# Fitting a helical minibinder to a STAS/SEC14 domain surface

This site asks a binder to handle two kinds of chemistry at once. One target helix displays a cluster of arginines, while its neighbour exposes a largely nonpolar face with a phenylalanine near each end. A partner has to cover the greasy surface without leaving the nearby charges buried and unpaired.

The target is a STAS/SEC14 domain-containing protein from Polyangium: MHPFDTPTPSWEVGRTSVRLERPDLVHLVIHGPNKAEYIAEVQKLLFEIGDLSGPYDLLVGLGELGSFEVTARRAWTRAERPYPFRRAFVYQASFAIRTLVLTTHRAGRFIAPAAFRWDVDFFPTEAAARARLESLHGSVVRPTA

The starting design is a 73-residue minibinder with two helices joined by a loop: MPVSEEELADDFQDEADRLFDKFEDALGDDGGNLDEYNYDEDDQRAQQRFLEELERRLERLERRYLRRRRRRR

This is the structural model for those sequences.
């Protein structure tokens, strides 16, 4: 089964839902604790999607995130390949989680700079994140955070 | 990758985690329930200062490793 055999290919990896909404948009939602074993399997899937479809935008829902453990953060920063992301659009991250994501991304830029060339933006809702995605074709840049 | 590179990566992550724990503790000491989806410009400036301090610490750690690799005492 390849990603384009269904109208909206989707996978469940541990507590993470992954959906390929279009060739250049992957939607990732984390429900519960973010453990290292789940991150490794999610990473593999994200790379495989990139191998099939090319670089994409990553839409990330963190409203149901439980914990983001040290070992998971280490797994994320220790990527063996460049992530195939153009941009990451994160919605519903609490202030503490947003700071933790930024901390992890910044550490990743020291550890594996080629893997962390993409930027992360934060939004209060999925609708706001999607509006930003749509606006990229309109060339409107607005301060966010 | 070489074992020393893995040790450096581990040390970077450990330093980042330790500094974040201090930042998170400071937020709790302010007694606020942070609105999970709303925060103000003061919070954003505090976050920016935290990220800048993190970068300085990671740079110092990197320089320490480079010195040890060039010289032995």
């Amino acid at each position: 089964m390849h990603p384009f055999d269904t109208p909206t290919p989707s996978w469940e990896v541990g507590r993470t839902s992954v959906r390929l909404e279009r060739p250049d948009l992957v939607h990732l939602v984390i429900h519960g604790p973010n453990k290292a074993e789940y991150i490794a399997e999610v990473q593999k899937l994200l790379f495989e999607i990139g191998d099939l479809s090319g670089p994409y935008d990553l839409l990330v829902g963190l409203g149901e995130l439980g914990s983001f453990e040290v070992t998971a953060r280490r797994a994320w920063t220790r990527a063996e390949r460049p992530y195939p992301f153009r941009r990451a659009f994160v919605y519903q991250a609490s202030f503490a989680i947003r700071t933790l994501v930024l901390t992890t991304h910044r550490a990743g830029r020291f550890i594996a700079p080629a893997a962390f060339r993409w930027d992360v933006d934060f939004f209060p809702t999925e609708a706001a994140a999607r509006a930003r995605l749509e606006s990229l074709h309109g060339s409107v840049v607005r301060p966010t955070a | 990758m070489p074992v020393s590179e893995e040790e450096l990566a581990d040390d970077f992550q450990d330093e980042a985690d330790r500094l974040f724990d201090k930042f998170e503790d400071a937020l709790g000491d302010d007694g606020g329930n942070l609105d999970e989806y709303n925060y103000d410009e003061d919070d954003q400036r505090a976050q920016q200062r935290f990220l800048e301090e993190l970068e300085r610490r990671l740079e110092r750690l990197e320089r320490r490793y480079l010195r040890r690799r060039r010289r032995r005492r």

Every structure and every effect on binding described here is a computed prediction, and none is a measurement. All mutations are in the binder, and every residue named with a number of 70 or above belongs to the target.

In the starting model, D10, D14 and D17 on the binder's first helix pair with target R78, R74 and R73, respectively. The binder's loop helps cover target F95, and its second helix runs from there to F110. Each step mutates the running best, which is initially this design.

## Step 1

D10Y/Q13A/F20Y is predicted to be deleterious. In the starting design, D10 pairs with R78, Q13 hydrogen-bonds to T77, and F20 rests on T99 and L100. The variant has no reliable placement, so losing those polar contacts is only a plausible cause.

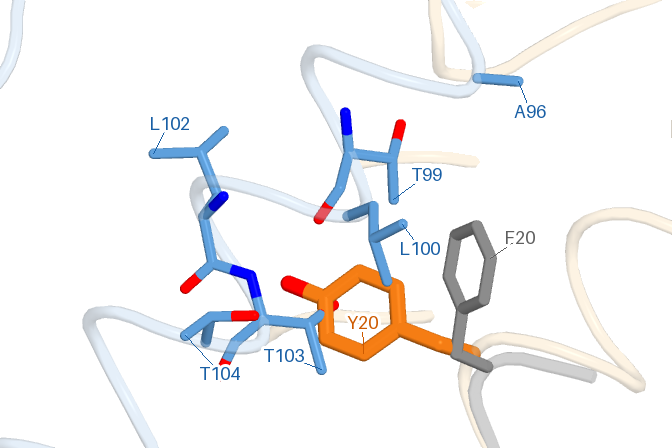
F20Y laid onto the earlier pose near T99 and L100, with the old side chain gray, the new one orange and target residues blue. The close-ups each come from a single predicted structure, whose polar contacts are dashed; a bond that most other predictions lack is treated as absent in the text.

## Step 2

Q13N/A16E/E36D/F50Q underperforms the starting design in silico, and its binding mode is uncertain. The shorter N13 may not reach T77. E16 would put a charge where alanine grazes T103 and A107, while Q50 gives up a ring lying against T99 and T103.

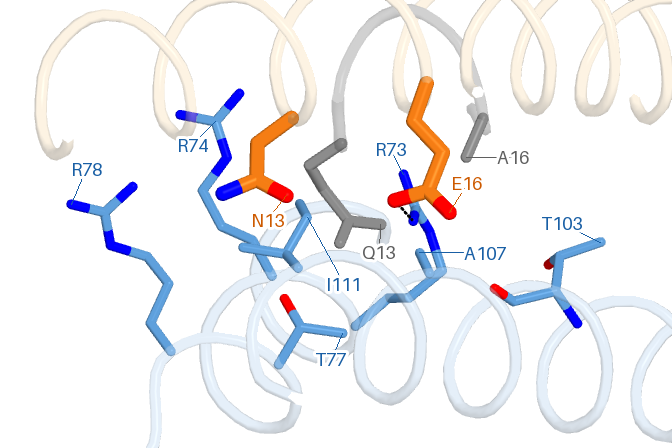
Q13N and A16E with target R74, T77, T103 and A107.

## Step 3

F12I/F20Y/E59G is predicted to be strongly advantageous and becomes the running best. I12 keeps the contacts with F110 and I111 and adds A107, suggesting that a branched side chain fits this nonpolar corner better than a flat ring. Y20 stays on T99 and L100, now with a hydroxyl available. G59 removes a carboxylate from beside F110, and binder Y37 moves from Q92 to F123. The gain belongs to the set, since no mutation is isolated.

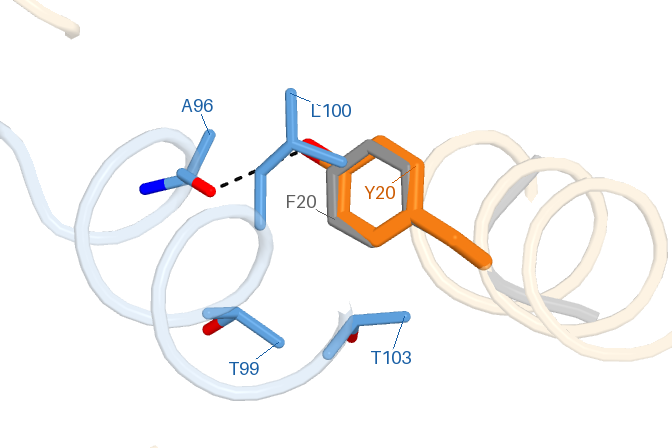
F20Y with target A96, T99, L100 and T103.

## Step 4

A9V/F50M/E55S is expected to be a much weaker binder than the new running best. Valine may crowd the spot where A9 meets R78 and I111, and the other mutations alter the cover that F50 gives T99 and T103 and that E55 gives F110. Without a dependable model of the complex, these remain guesses.

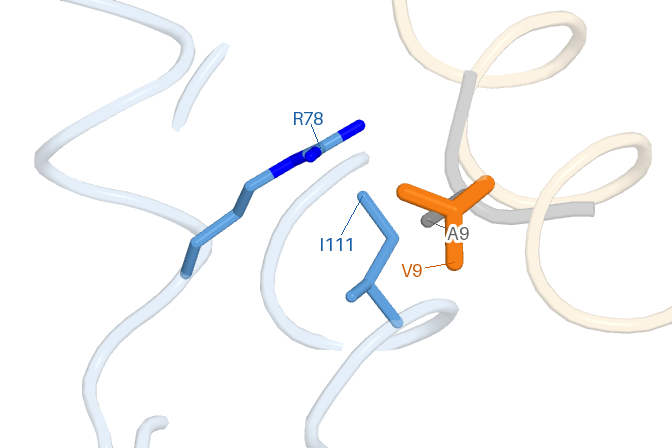
A9V beside target R78 and I111.

## Step 5

Q13D/Y39V/L58F/G59R is predicted to be severely damaging, and no clear binding mode emerges. Aspartate may be too short to keep Q13's hydrogen bond to T77. F58 and R59 both add bulk near F110, while V39 shrinks a side chain that touches F95.

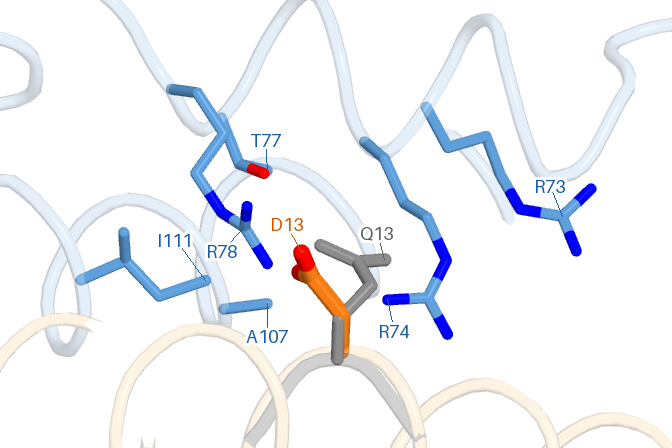
Q13D overlaid on the earlier pose, near target R74, T77 and R78.

## Step 6

With E5L/Q13E/L27A/Y39P, the design is predicted to bind far more weakly. E5 has no persistent target partner, and E13 preserves glutamine's length. L27 and Y39 both lean on F95, so trimming one and constraining the loop with proline could loosen that end, although the model is too uncertain to show it.

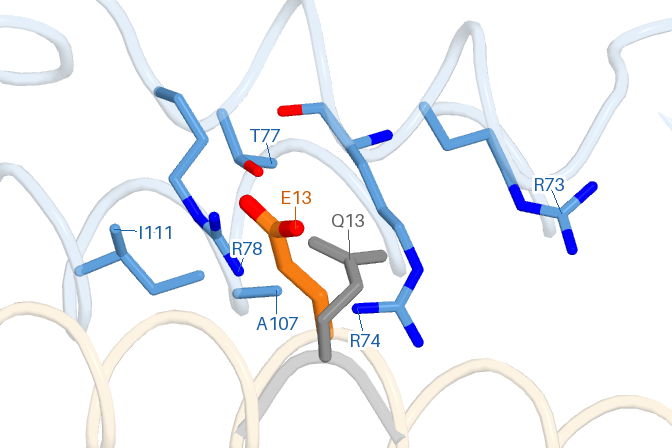
Q13E placed on the earlier pose, with target R74, T77 and R78.

## Step 7

F23T/Y39N/L58F underperforms badly in silico and cannot be placed with confidence. Small polar groups replace the rings of F23 and Y39, which both contact F95, and a ring replaces the leucine against F110. The interface may be underfilled at one end and crowded at the other.

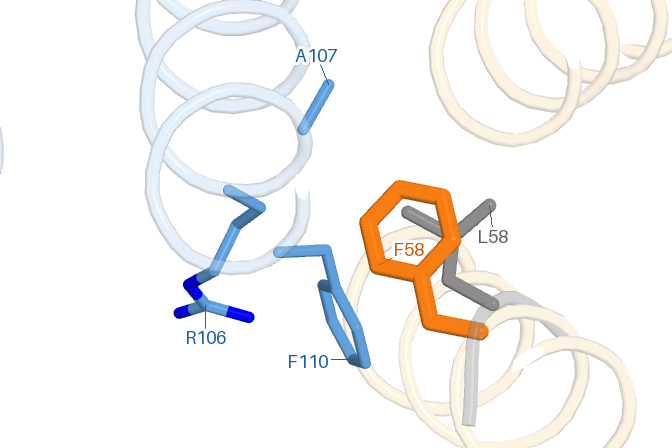
L58F superimposed on the earlier pose, beside target R106, A107 and F110.

## Step 8

D14S/F23Y/Y37V/E62M is predicted to be damaging. S14 loses the salt bridge to R74. Y37 lies against R98, F123 and P124 and hydrogen-bonds to the F122 backbone, whereas valine touches only Q92 and P124. Y23 and M62 keep their predecessors' partners, so the losses at 14 and 37 are the likelier causes, despite a new contact between binder Q47 and R98.

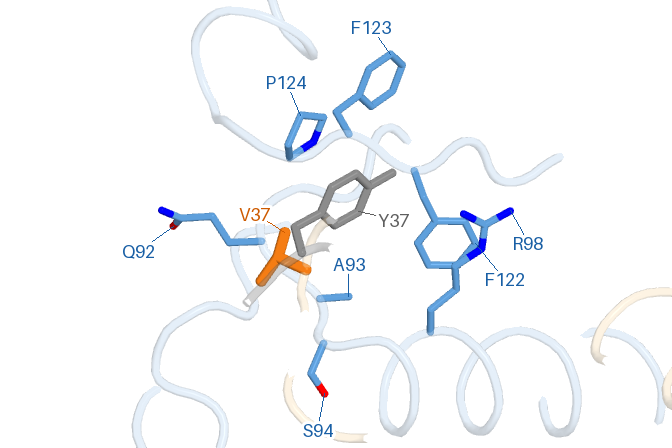
Y37V among target Q92, R98, F122, F123 and P124.

## Step 9

I12F/Y20F/D43N/E62R is expected to give a weaker binder. Restoring the original phenylalanines costs position 12 its contact with A107 and position 20 its hydroxyl. N43 still meets F95, and R62 trades packing against F110 for a hydrogen bond to its backbone. The result fits a contribution from I12 or Y20 to the earlier gain, without proving it.

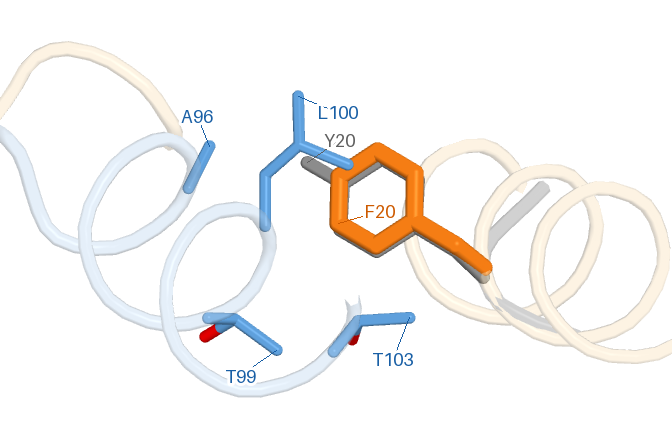
Y20F with target A96, T99, L100 and T103.

## Step 10

D17S/N38R/Y39F/L58E is predicted to be highly deleterious, leaving the bound arrangement unresolved. In the running best, D17 touches V70 and bridges R73 and R74, a charge pairing that serine cannot supply. E58 would also bring a carboxylate to F110 in place of leucine's hydrocarbon. Either could be costly.

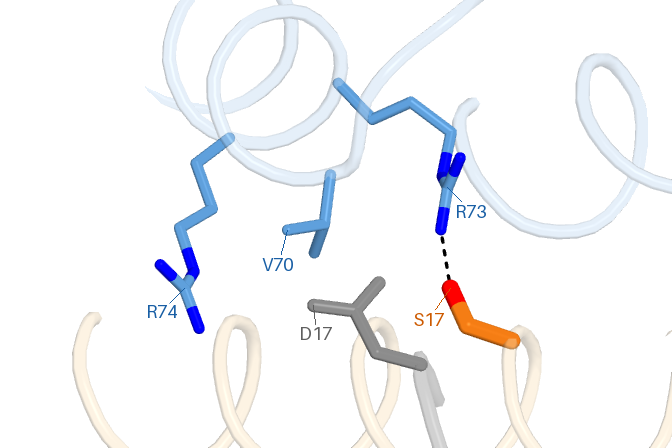
D17S facing target V70, R73 and R74.

## Step 11

Much weaker binding is predicted for A9W/L27Y/L58I/G59Q. Tryptophan demands far more room than A9 occupies against R78 and I111, and the other mutations reshape the surfaces facing F95 and F110. Crowding is a reasonable suspicion, but there is no trustworthy pose to check it against.

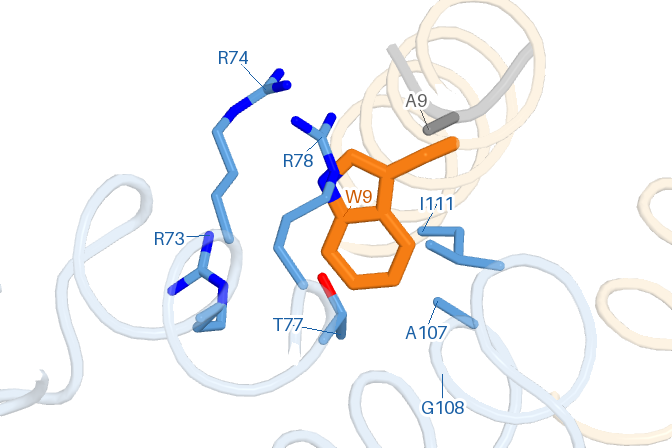
A9W laid onto the earlier pose, near target T77, R78 and I111.

## Step 12

D17Q/L27M/L51Q/L54W underperforms in silico by a wide margin. Q17 removes the charge facing R73 and R74, Q51 puts an amide where leucine meets L102, and W54 brings a large ring toward T103 and R106. The complex is poorly defined, so their effects cannot be separated from one another or from that of M27 near F95.

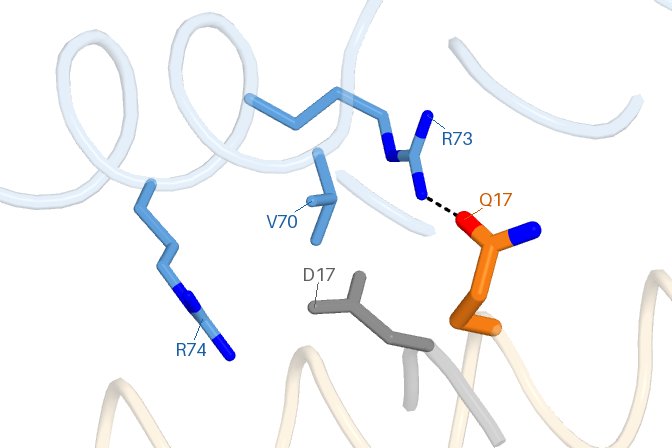
D17Q with target V70, R73 and R74.

## Step 13

D10E/Q13M/A16L/Y37E is predicted to be very damaging, with no convincing docked structure. Methionine cannot reproduce Q13's hydrogen bond to T77, and glutamate lacks the ring that Y37 lays against R98, F123 and P124. L16 may also overfill the space by T103 and A107, and E10 may disturb the pairing with R78.

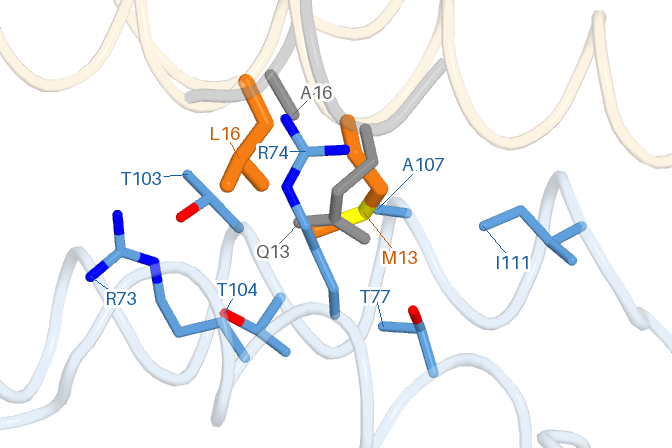
Q13M and A16L near target R74, T77, T103 and A107.

## Step 14

The D10Q/Y37M/Y39D/E55Q variant is expected to be a far weaker binder. It neutralizes the partner of R78 and removes both loop tyrosines, putting an acid where Y39 meets F95. Both ends of the interface could suffer, though the binder's position is too doubtful to confirm this.

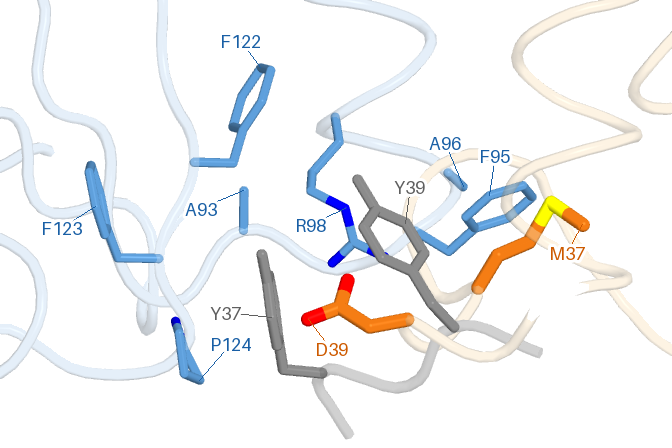
Y37M and Y39D overlaid on the earlier pose, with target F95, R98, F123 and P124.

## Step 15

I12V/Y20F/L54F is predicted to bind much more weakly. Each mutated residue keeps its partners, including T103 and R106 for position 54. Elsewhere, binder Y37 loses F123, and F110 exchanges binder E55 for L8. These modest changes do not explain so large a drop.

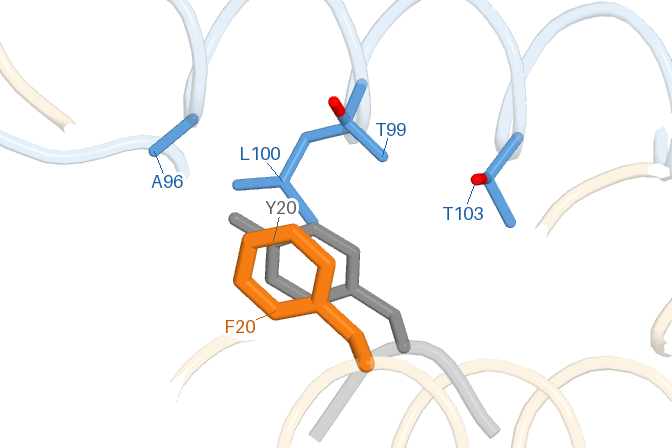
Y20F beside target A96, T99, L100 and T103.

## Step 16

Q13E/N38G/E62Y is predicted to be neutral, and the running best stays as it is. E13 keeps the T77 hydrogen bond, touches I111 and forms salt bridges with R74 and R78. G38 makes no lasting contact and Y62 stays on F110, while binder L58 gains A107 and Y37 loses F123. The new ion pairs bring no net gain, perhaps because desolvation offsets them. Tolerance of E13 here suggests that the trouble in step 6 involves its companions.

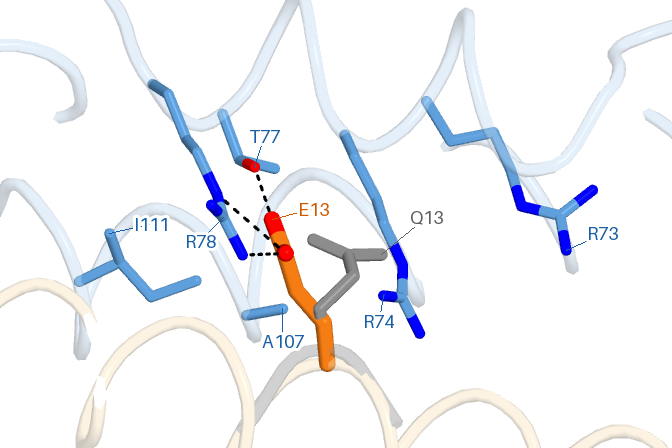
Q13E among target R74, T77, R78 and I111.

## Step 17

D10E/L54S/E62N is predicted to be strongly deleterious. E10 loses the R78 salt bridge despite keeping its charge, which suggests that geometry matters there. S54 no longer reaches T103 or R106, while N62 remains on F110. Either lost interaction could account for the decline.

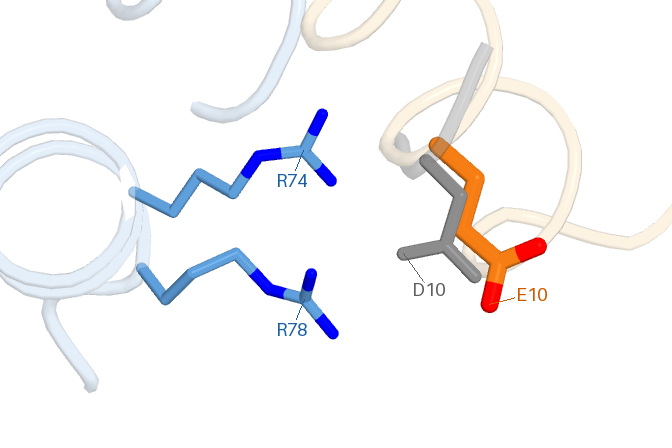
D10E with target R74 and R78.

## Step 18

Q13Y/E24I/Y39V/D43M outperforms the running best in silico and replaces it. Y13 lies against R74, T77, A107 and I111 and hydrogen-bonds to both the side chain and backbone of T77. A ring with a polar tip seems well suited to this seam between the target helices.

At the other end, I24 reaches A96, where glutamate has no stable contact, and V39 and M43 keep touching F95, with methionine replacing a charge beside that ring. Binder L34 gains packing and a backbone hydrogen bond with F95, L58 gains A107, and A9 loses R78. Credit cannot be divided, but Y39V, also present in step 5, is tolerated in this setting.

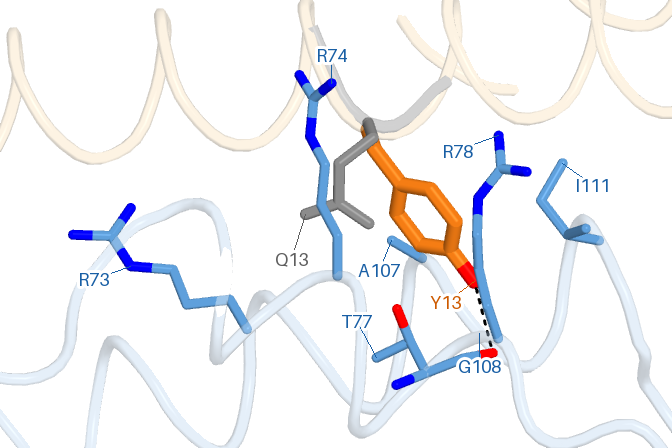
Q13Y with target R74, T77, A107 and I111.

## Step 19

A9I/Y13D/L51E/L58W is predicted to bind far more weakly than the new running best. The binder shifts: D13 pairs with R73 and gives up tyrosine's contacts, I9 spreads onto R74 and A107, and W58 leaves A107 and F110 for L102, T103 and R106. Binder E51 and E5 find R98 and R78, but D10 and D14 lose their salt bridges and I12 leaves I111. The added bulk and missing tyrosine may together push the helices out of register.

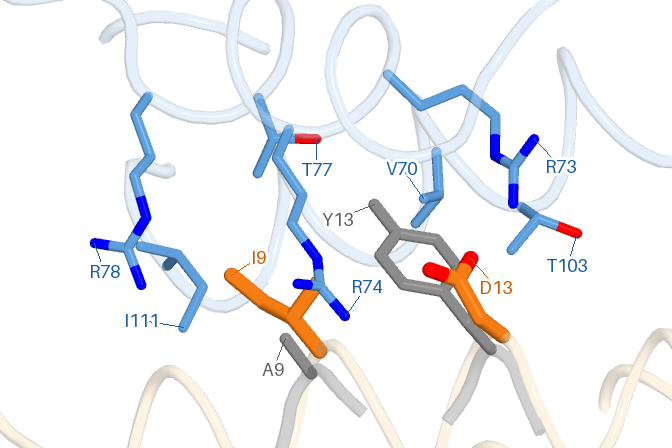
Y13D and A9I, with the old binder laid onto the new pose, near target R73, R74, T77 and I111.

## The final design

The best design comes from step 18. It carries F12I/Q13Y/F20Y/E24I/Y39V/D43M/E59G, has a confidently modelled interface and is predicted to bind much more tightly than the start.

Its sequence is: MPVSEEELADDIYDEADRLYDKFIDALGDDGGNLDEYNVDEDMQRAQQRFLEELERRLGRLERRYLRRRRRRR

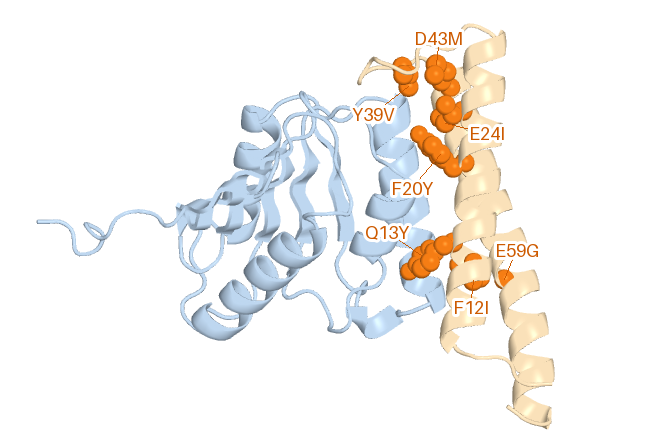
The final complex, with the target pale blue, the binder pale orange and side chains that differ from the start as orange spheres.

## What this target wants from a binder

Because the mutations come in groups, preferences at single positions are inferences. Along the target's arginines, the predictions favor aspartates at binder positions 10, 14 and 17. Position 13 appears to need a side chain that can reach and hydrogen-bond to T77, and tyrosine does so while also covering A107 and I111.

Along the nonpolar helix, the predictions favor small residues at 9 and 16, isoleucine at 12, phenylalanine at 50 and leucines at 51, 54 and 58. Y20 covers T99 and L100 and, in the final model, hydrogen-bonds to the A96 backbone. Target F95 is best surrounded by nonpolar groups, here F23, L27, L34, V39 and M43, with I24 on neighbouring A96. Y37 extends the interface to F122, F123 and P124.

The predictions argue against neutralizing the aspartates, shortening position 13, or replacing the tyrosines at 20 and 37. They also disfavor added bulk at 9, 16, 54 and 58, and polar side chains in place of the second helix's nonpolar contacts.